# Substitutions in a nanobody against an archaeal Sm-like protein

The target is a putative snRNP Sm-like protein from Archaea.

Target sequence: MSSEIHKILDVCVNKKILIKLRNQTIIRGNLQTFDQHMNLVLTKAEDITEEKPKNLDRIILRGDNILIISLPEK

Starting nanobody, numbered sequentially rather than by an antibody scheme: QLQLVESGGGLVQAGGSLRLSCTASGFLDVIGWFRQGPGKEREFVASILESLGVTYYADSVKGRFTISRDNAKNTLYLQMNSLKSEDTAVYYCATGDPVIDLQRGELIMDYWGKGTRVTVSS

Predicted structure:
């Protein structure tokens, strides 16, 4: 299953994805790149945990802090 | 709740073919087949991600199995060719929202069928 996750993420490069972190923070951003450890680089990122979004611009999320990735909608 | 019903399982000789069907009242965006062999953990076989317009296959079945869907009949298919004894398993149809659980390295499936048994004899 994990090898298919890398293939799925490849398709999501340059698309907006939504990420839930271990601390329950919810981040939305454009997936720029990722590595084999699931560290992600997002651009135009926003923290949308609360009703009013907070702009984060370009961030790196460590794979070990990520619980859930929601894939792009068509 | 959504109910998924698999059919088409049975006994087949190695090298043979079998087509599994999964009928449901509806499918969520991720639709797939999983299998559990004797004494093994359940494993991914194939999936369709409708929102991305793509399909995925486990390396062990790539080139031999084909997943497809008939939207008019709310039916998901798994065409299994060149069957091997290693393909013996209970096959499950599943569906869920397009969400990855990164701790498990898996797509999350919300609804599962009861399974259909496939036995491949040598």
């Amino acid at each position: 299953m994990s090898s298919e996750i890398h293939k799925i993420l490849d398709v999501c490069v340059n698309k907006k994805i939504l990420i839930k972190l271990r601390n329950q923070t919810i981040i939305r951003g454009n997936l720029q790149t990722f590595d084999q450890h699931m560290n992600l680089v997002l651009t135009k990122a926003e923290d949308i945990t609360e009703e009013k979004p907070k702009n984060l611009d370009r961030i790196i999320l460590r794979g070990d802090n990520i619980l859930i990735i929601s894939l792009p909608e068509k | 709740q959504l109910q998924l019903v698999e059919s088409g399982g049975g006994l087949v000789q190695a090298g043979g073919s079998l087509r599994l069907s999964c009928t449901a009242s509806g499918f969520l965006d991720v639709i797939g087949w999983f299998r559990q062999g004797p004494g093994k953990e359940r494993e991914f076989v194939a999936s369709i991600l409708e929102s991305l317009g793509v399909t995925y296959y486990a390396d062990s079945v790539k080139g031999r199995f084909t997943i497809s869907r008939d939207n008019a009949k709310n039916t998901l298919y798994l065409q299994m060719n060149s069957l091997k004894s290693e393909d013996t398993a209970v096959y499950y149809c599943a569906t869920g929202d397009p969400v990855i659980d990164l701790q498990r390295g898996e797509l999350i499936m919300d609804y599962w069928g009861k399974g259909t048994r496939v036995t491949v004899s040598s």

Every structure here is computed, and every effect comes from comparing predicted interfaces rather than from measurement.

1. We begin with Ser51Arg and Tyr56Phe. The binder's Ser51 hydrogen-bonds to the backbone of target Pro72 and touches Glu73 next to it, while Tyr56 rests on Lys7 and Ile8 of a target helix. With both substitutions introduced, predicted affinity rises, and this becomes our working design. Arg51 makes a salt bridge with target Glu73, Phe56 keeps the helix contacts, and binder Phe44 leaves target Met1. The new charge pair is a plausible reason, though we cannot separate it from the removal of the tyrosine hydroxyl.

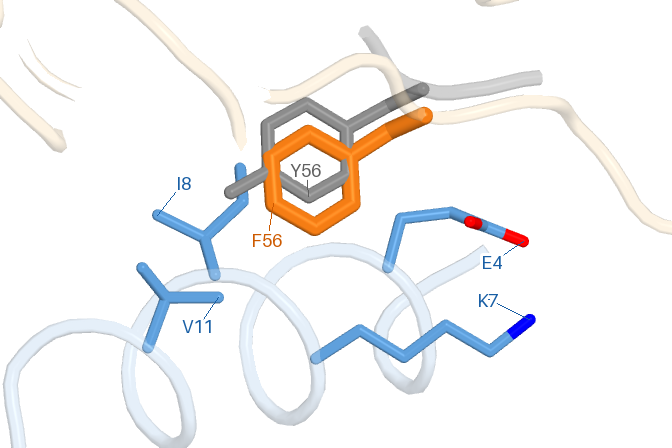
Tyr56Phe beside target Lys7 and Ile8, with the old side chain in gray, the new one in orange and target residues in blue. These views use one predicted model apiece and draw its polar contacts as dashes; only those that persist from model to model count as bonds in the text.

2. Next come Arg51His and Val99Tyr. Arg51 holds that salt bridge, while Val99 only grazes Ile68, Ile69 and Ser70 on a target strand. This variant is predicted to bind less strongly than the working design. His51 hydrogen-bonds to the backbone of target Pro72 and touches target Glu73 and Lys74, and Tyr99 leans on target Ile68. But the salt bridge is gone, as is a backbone hydrogen bond between binder Pro98 and target Leu71, and either loss could contribute.

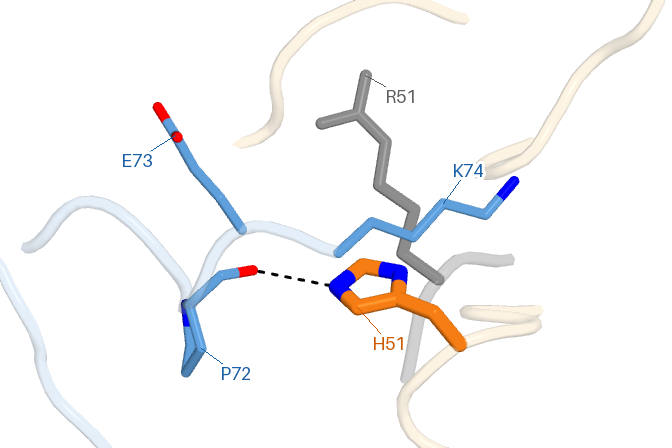
Arg51His with target Pro72, Glu73 and Lys74.

3. Now take Leu102Phe with Gln103Arg. Leu102 sits against target Met38, Ile66 and Ile69 and pairs its backbone with target Leu67. Gln103 touches that same leucine and hydrogen-bonds to target Arg22 and the backbone of target Ile66. Against the working design, the prediction is weaker binding. Phe102 keeps the leucine's partners and reaches target Ile5 and Gly63, but Arg103 loses the glutamine's hydrogen bonds. That loss, with a positive charge now near target Arg22, may outweigh any added packing.

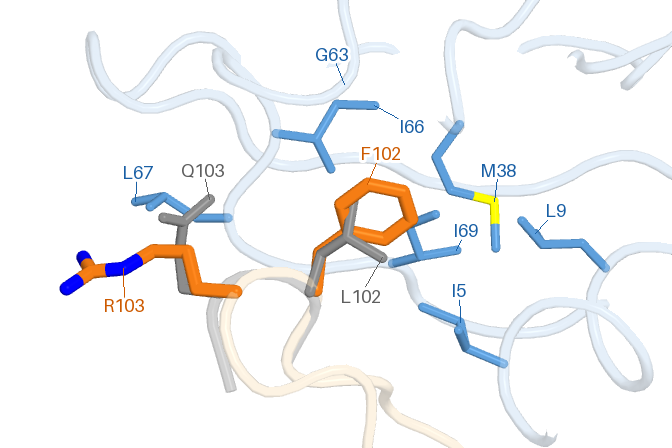
Leu102Phe and Gln103Arg with target Ile5, Met38, Ile66, Leu67 and Ile69.

4. Phe56Tyr restores the hydroxyl on the ring lying against target Lys7 and Ile8, and Ile108Val shortens a binder residue with no consistent target contact. The computed verdict is greatly reduced binding. The nanobody can no longer be placed reliably on the target, so we have no contacts to explain why. The starting design accommodates Tyr56, which should make us wary of blaming the hydroxyl alone.

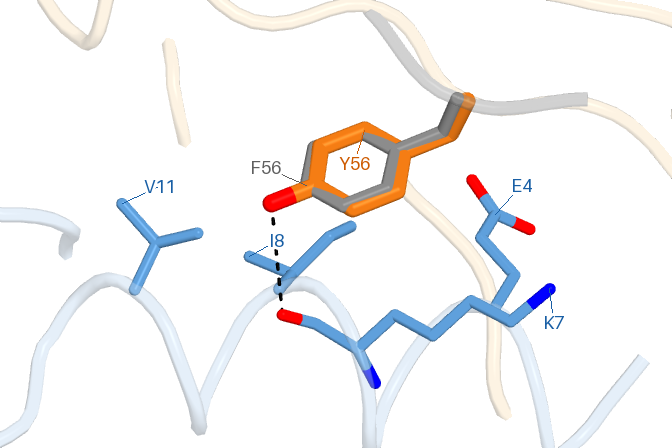
Phe56Tyr with target Glu4, Lys7, Ile8 and Val11.

5. Arg51Lys changes the partner of target Glu73, and Leu102Ile reshapes the side chain against target Met38, Ile66 and Ile69. With these introduced, modelled affinity falls. Lys51 keeps the salt bridge, and Ile102 keeps the backbone pairing but no longer touches target Met38. Isoleucine branches closer to the backbone, so it may fill this hydrophobic patch less well, although lysine could also be an imperfect stand-in for arginine.

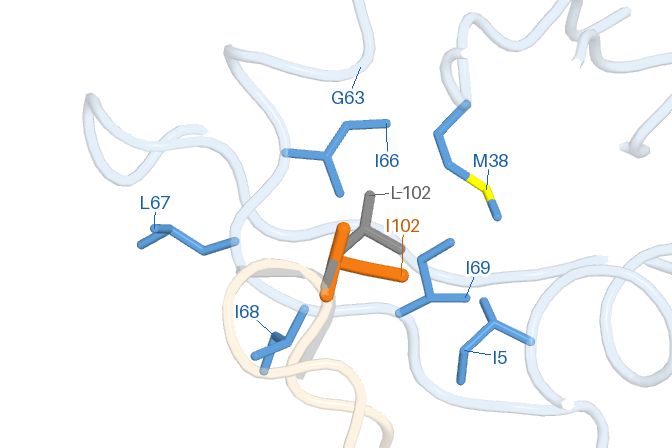
Leu102Ile with target Met38, Ile66, Leu67 and Ile69.

6. We turn to Leu52Tyr and Phe56Asn. In the working design, Leu52 touches target Val11 and Lys15, and Phe56 covers target Lys7 and Ile8. The variant is expected to bind less strongly. Tyr52 stays on target Val11 and hydrogen-bonds to the backbone of target Pro72, while Asn56 touches only target Glu4. Binder Asp59 also loses a salt bridge with target Lys7. A small polar side chain probably cannot replace the ring's broad contact with the helix.

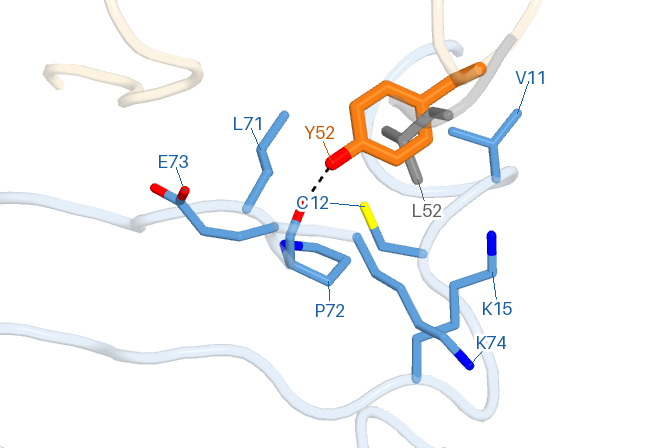
Leu52Tyr with target Val11, Lys15 and Pro72.

7. Here Phe56Tyr, again at target Lys7 and Ile8, comes with Ile100Leu. Ile100 nestles against target Ile5 and Leu71 and shares a backbone hydrogen bond with target Ile69. Set against the working design, the pair is predicted to be far weaker. No dependable bound arrangement emerges. Isoleucine favors an extended backbone, which may support pairing with the target strand, but either substitution could be responsible.

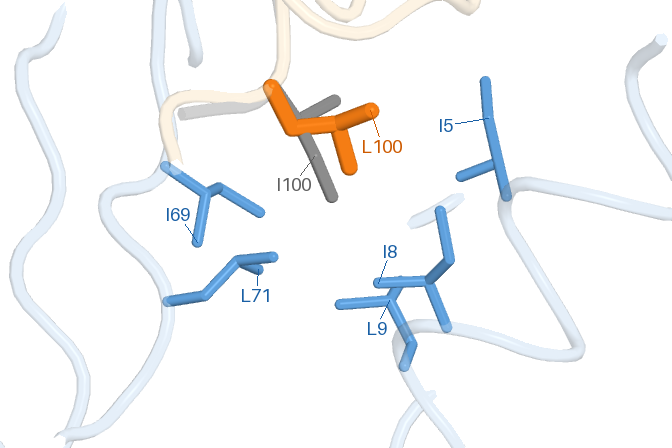
Ile100Leu with target Ile5, Ile8, Ile69 and Leu71.

8. Consider Leu52Phe with Gln103Asn. Leu52 lies on target Val11 and Lys15, and Gln103 reaches target Arg22, Ile66 and Leu67. The predicted verdict is sharply reduced binding. Phe52 contacts target Val11, Leu71 and Pro72. Asn103 keeps the hydrogen bond to target Arg22 but loses its hold on target Ile66 and Leu67. Asparagine, one carbon shorter, may be unable to span these partners, though the bulkier residue at binder position 52 may share the blame.

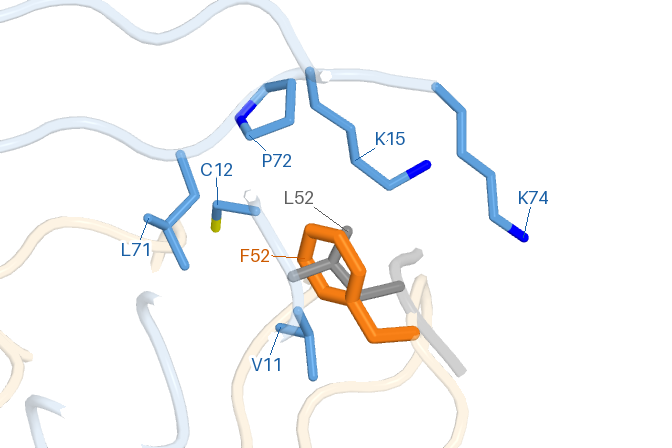
Leu52Phe with target Val11, Lys15, Leu71 and Pro72.

9. Asp101Met and Gly105Leu alter binder residues that just brush target Leu67 and Ile5, respectively. With both in place, computed affinity falls steeply, and the nanobody's position on the target becomes uncertain. Such light contacts do not explain so large an effect. Aspartate and glycine often support turns, so these two may help shape the binder loop that carries Ile100 and Leu102.

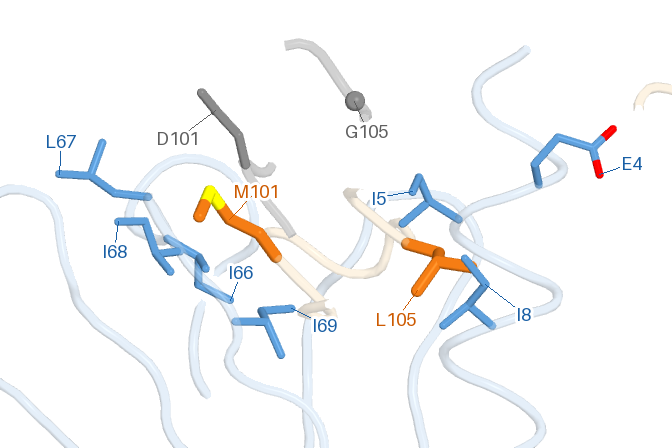
Gly105Leu and Asp101Met laid onto the earlier design's pose, with target Ile5, Ile8 and Leu67.

10. The next variant combines Ile100Trp and Glu106Val. Ile100 fits against target Ile5 and Leu71, while Glu106 makes only glancing contact with target Ile5. It is predicted to bind far less strongly than the working design, and it yields no trustworthy complex. Tryptophan may be too bulky here, but this pair alone cannot tell us which substitution matters.

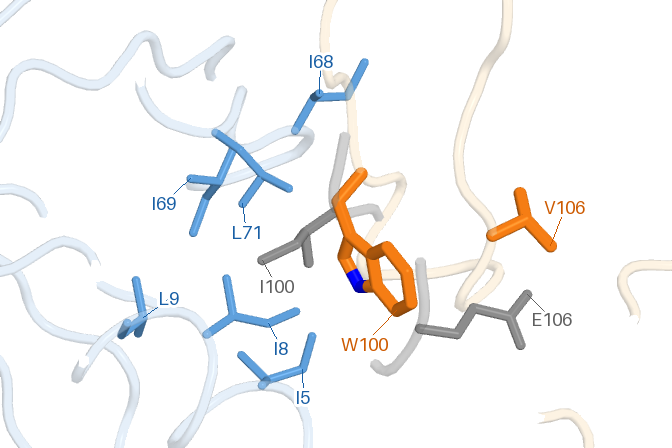
Ile100Trp and Glu106Val with target Ile5, Ile69 and Leu71.

11. Ile100Trp now comes with Gly105Phe, replacing the same isoleucine and a glycine that skims target Ile5. Compared with the working design, modelled binding is far weaker. Again there is no reliable placement to inspect. Suspicion falls on the shared tryptophan, although losing a flexible glycine could also disturb the loop.

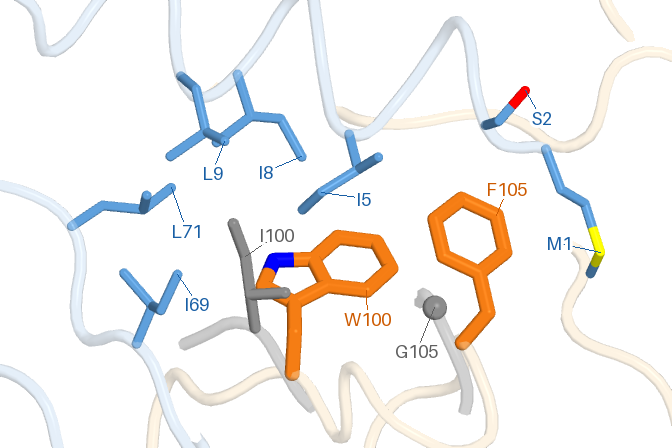
Ile100Trp and Gly105Phe with target Met1, Ile5, Ile69 and Leu71.

12. Back at the helix, we have Val54Tyr and Phe56Glu. Val54 touches target Val11, and Phe56 lies over target Lys7 and Ile8. The verdict is reduced predicted binding. Tyr54 spreads across target Lys7, Ile8 and Val11. Glu56 forms a salt bridge with target Lys7, but it leaves target Ile8 and sits against the like-charged target Glu4. The new contacts apparently do not make up for the lost phenyl ring, though the tyrosine's own effect is unknown.

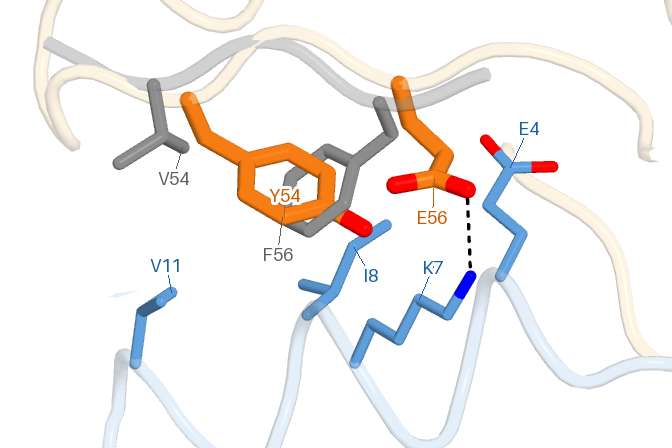
Phe56Glu and Val54Tyr with target Glu4, Lys7, Ile8 and Val11.

13. Now we see Ile100Trp by itself, at the residue that touches target Ile5 and Leu71 and pairs with the backbone of target Ile69. With this single substitution, predicted affinity drops sharply, and no convincing bound structure appears. So the tryptophan is enough to do the damage without its earlier companions. Its large ring probably cannot fit between the target's helix and strand while the backbones stay paired.

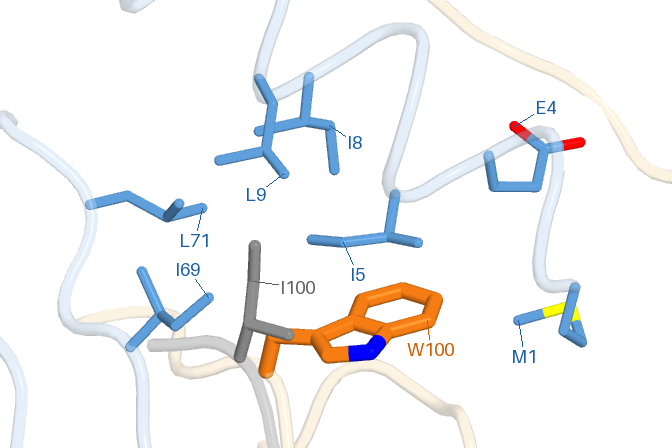
Ile100Trp with target Ile5, Ile8, Leu9, Ile69 and Leu71.

14. Arg51Gln and Phe56Tyr change the residues facing target Glu73 and target Lys7 and Ile8, respectively. This variant is expected to bind much less strongly than the working design, and its docking is unresolved. Neutral glutamine cannot form the salt bridge, which may be part of the reason. Each return to Tyr56 has also accompanied a large loss, though always alongside another substitution.

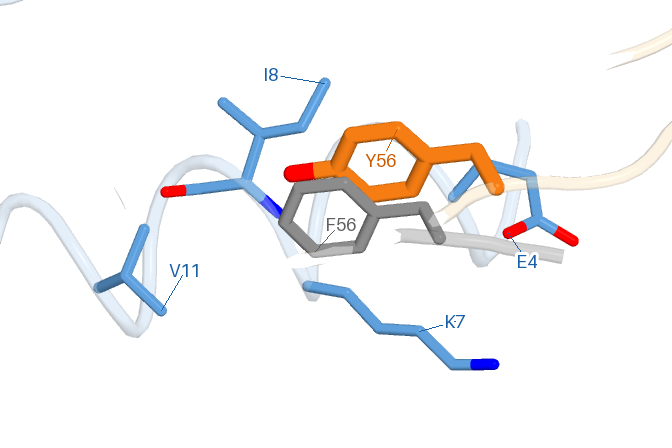
Phe56Tyr beside target Lys7, Ile8 and Val11.

15. Take Val99Tyr together with Leu107Ile. Val99 lightly touches the target strand from Ile68 to Ser70, and Leu107 rests on target Ile8. Against the working design, the computed result is far weaker binding. The complex is too uncertain for us to read its contacts. Altered branching at binder position 107 might spoil the fit to the helix, and Tyr99, also present in an earlier weaker variant, may carry its own cost.

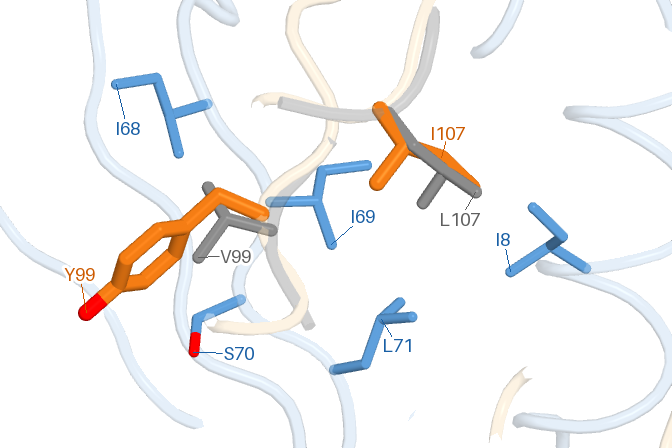
Val99Tyr and Leu107Ile with target Ile8, Ile68, Ile69 and Ser70.

16. Pro98Phe replaces a proline that touches target Leu71 and shares a backbone hydrogen bond with it. The predicted verdict is improved binding, and the variant becomes the working design. Phe98 contacts target Ile8, Cys12, Ser70 and Leu71. The backbone bond disappears and binder Ile100 loses touch with target Leu71, while binder Arg51 gains that contact and a hydrogen bond to the backbone of target Pro72. The gain belongs to this one substitution, probably because the ring fills a largely hydrophobic space between helix and strand.

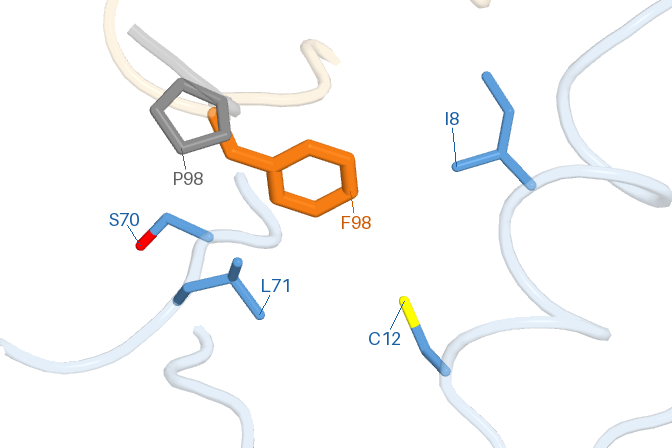
Pro98Phe with target Ile8, Cys12, Ser70 and Leu71.

17. On that background come Leu49Phe and Val54Thr. Leu49 touches target Ile8, and Val54 touches target Val11. With both introduced, modelled affinity rises, and we carry them forward. Each new residue keeps its predecessor's partner, and the backbone of binder Asp59 gains a hydrogen bond to target Glu4. The ring may cover target Ile8 more fully, while threonine adds polarity in a valine-like shape, but we cannot credit either separately.

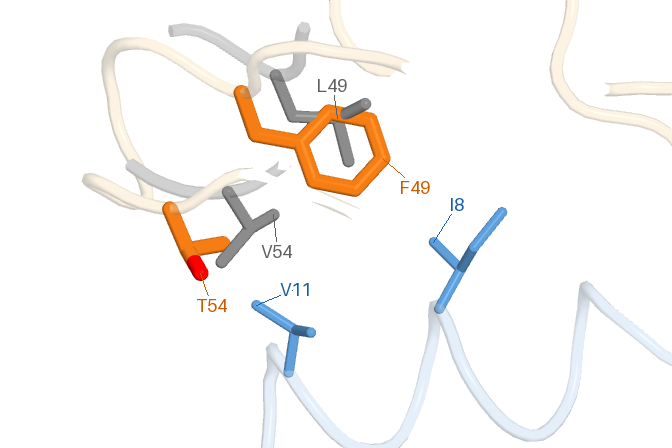
Val54Thr and Leu49Phe with target Ile8 and Val11.

That working design is the best overall. It carries Leu49Phe, Ser51Arg, Val54Thr, Tyr56Phe and Pro98Phe, and it is predicted to bind far better than the starting nanobody, with a confidently modelled interface.

Final sequence: QLQLVESGGGLVQAGGSLRLSCTASGFLDVIGWFRQGPGKEREFVASIFERLGTTFYADSVKGRFTISRDNAKNTLYLQMNSLKSEDTAVYYCATGDFVIDLQRGELIMDYWGKGTRVTVSS

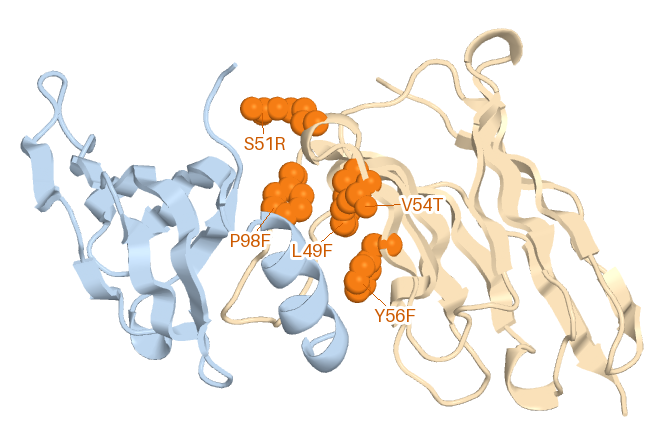
The whole final complex, with the target in pale blue, the binder in pale orange and side chains that differ from the start as orange spheres.

So what does this target want from a binder? The predictions favor a loop that pairs its backbone with the target strand at Leu67 and Ile69, carrying isoleucine at binder position 100 and leucine at 102. Beside these, they favor phenylalanine at 98 to bridge helix and strand, and glutamine at 103 to reach both target Arg22 and the backbone of target Ile66.

Along the target helix, they favor hydrophobic cover, with binder Phe49, Phe56 and Leu107 around target Ile8, and the moderately sized Leu52 and Thr54 of the binder on target Val11. Binder Asp59 pairs with target Lys7. Arginine suits binder position 51, by the target's C-terminal tail, although its final contacts are packing and a hydrogen bond to the target backbone rather than the earlier salt bridge.

The clearest thing to avoid, by these predictions, is tryptophan at binder position 100. With less certainty, because the substitutions come in pairs, they also disfavor polar groups at 56, tyrosine at 99, bulky residues at 52 or 105, and replacing Gln103. Even swaps between leucine and isoleucine at 100, 102 and 107 appear only in variants predicted to be weaker, so shape seems to matter here as well as hydrophobicity.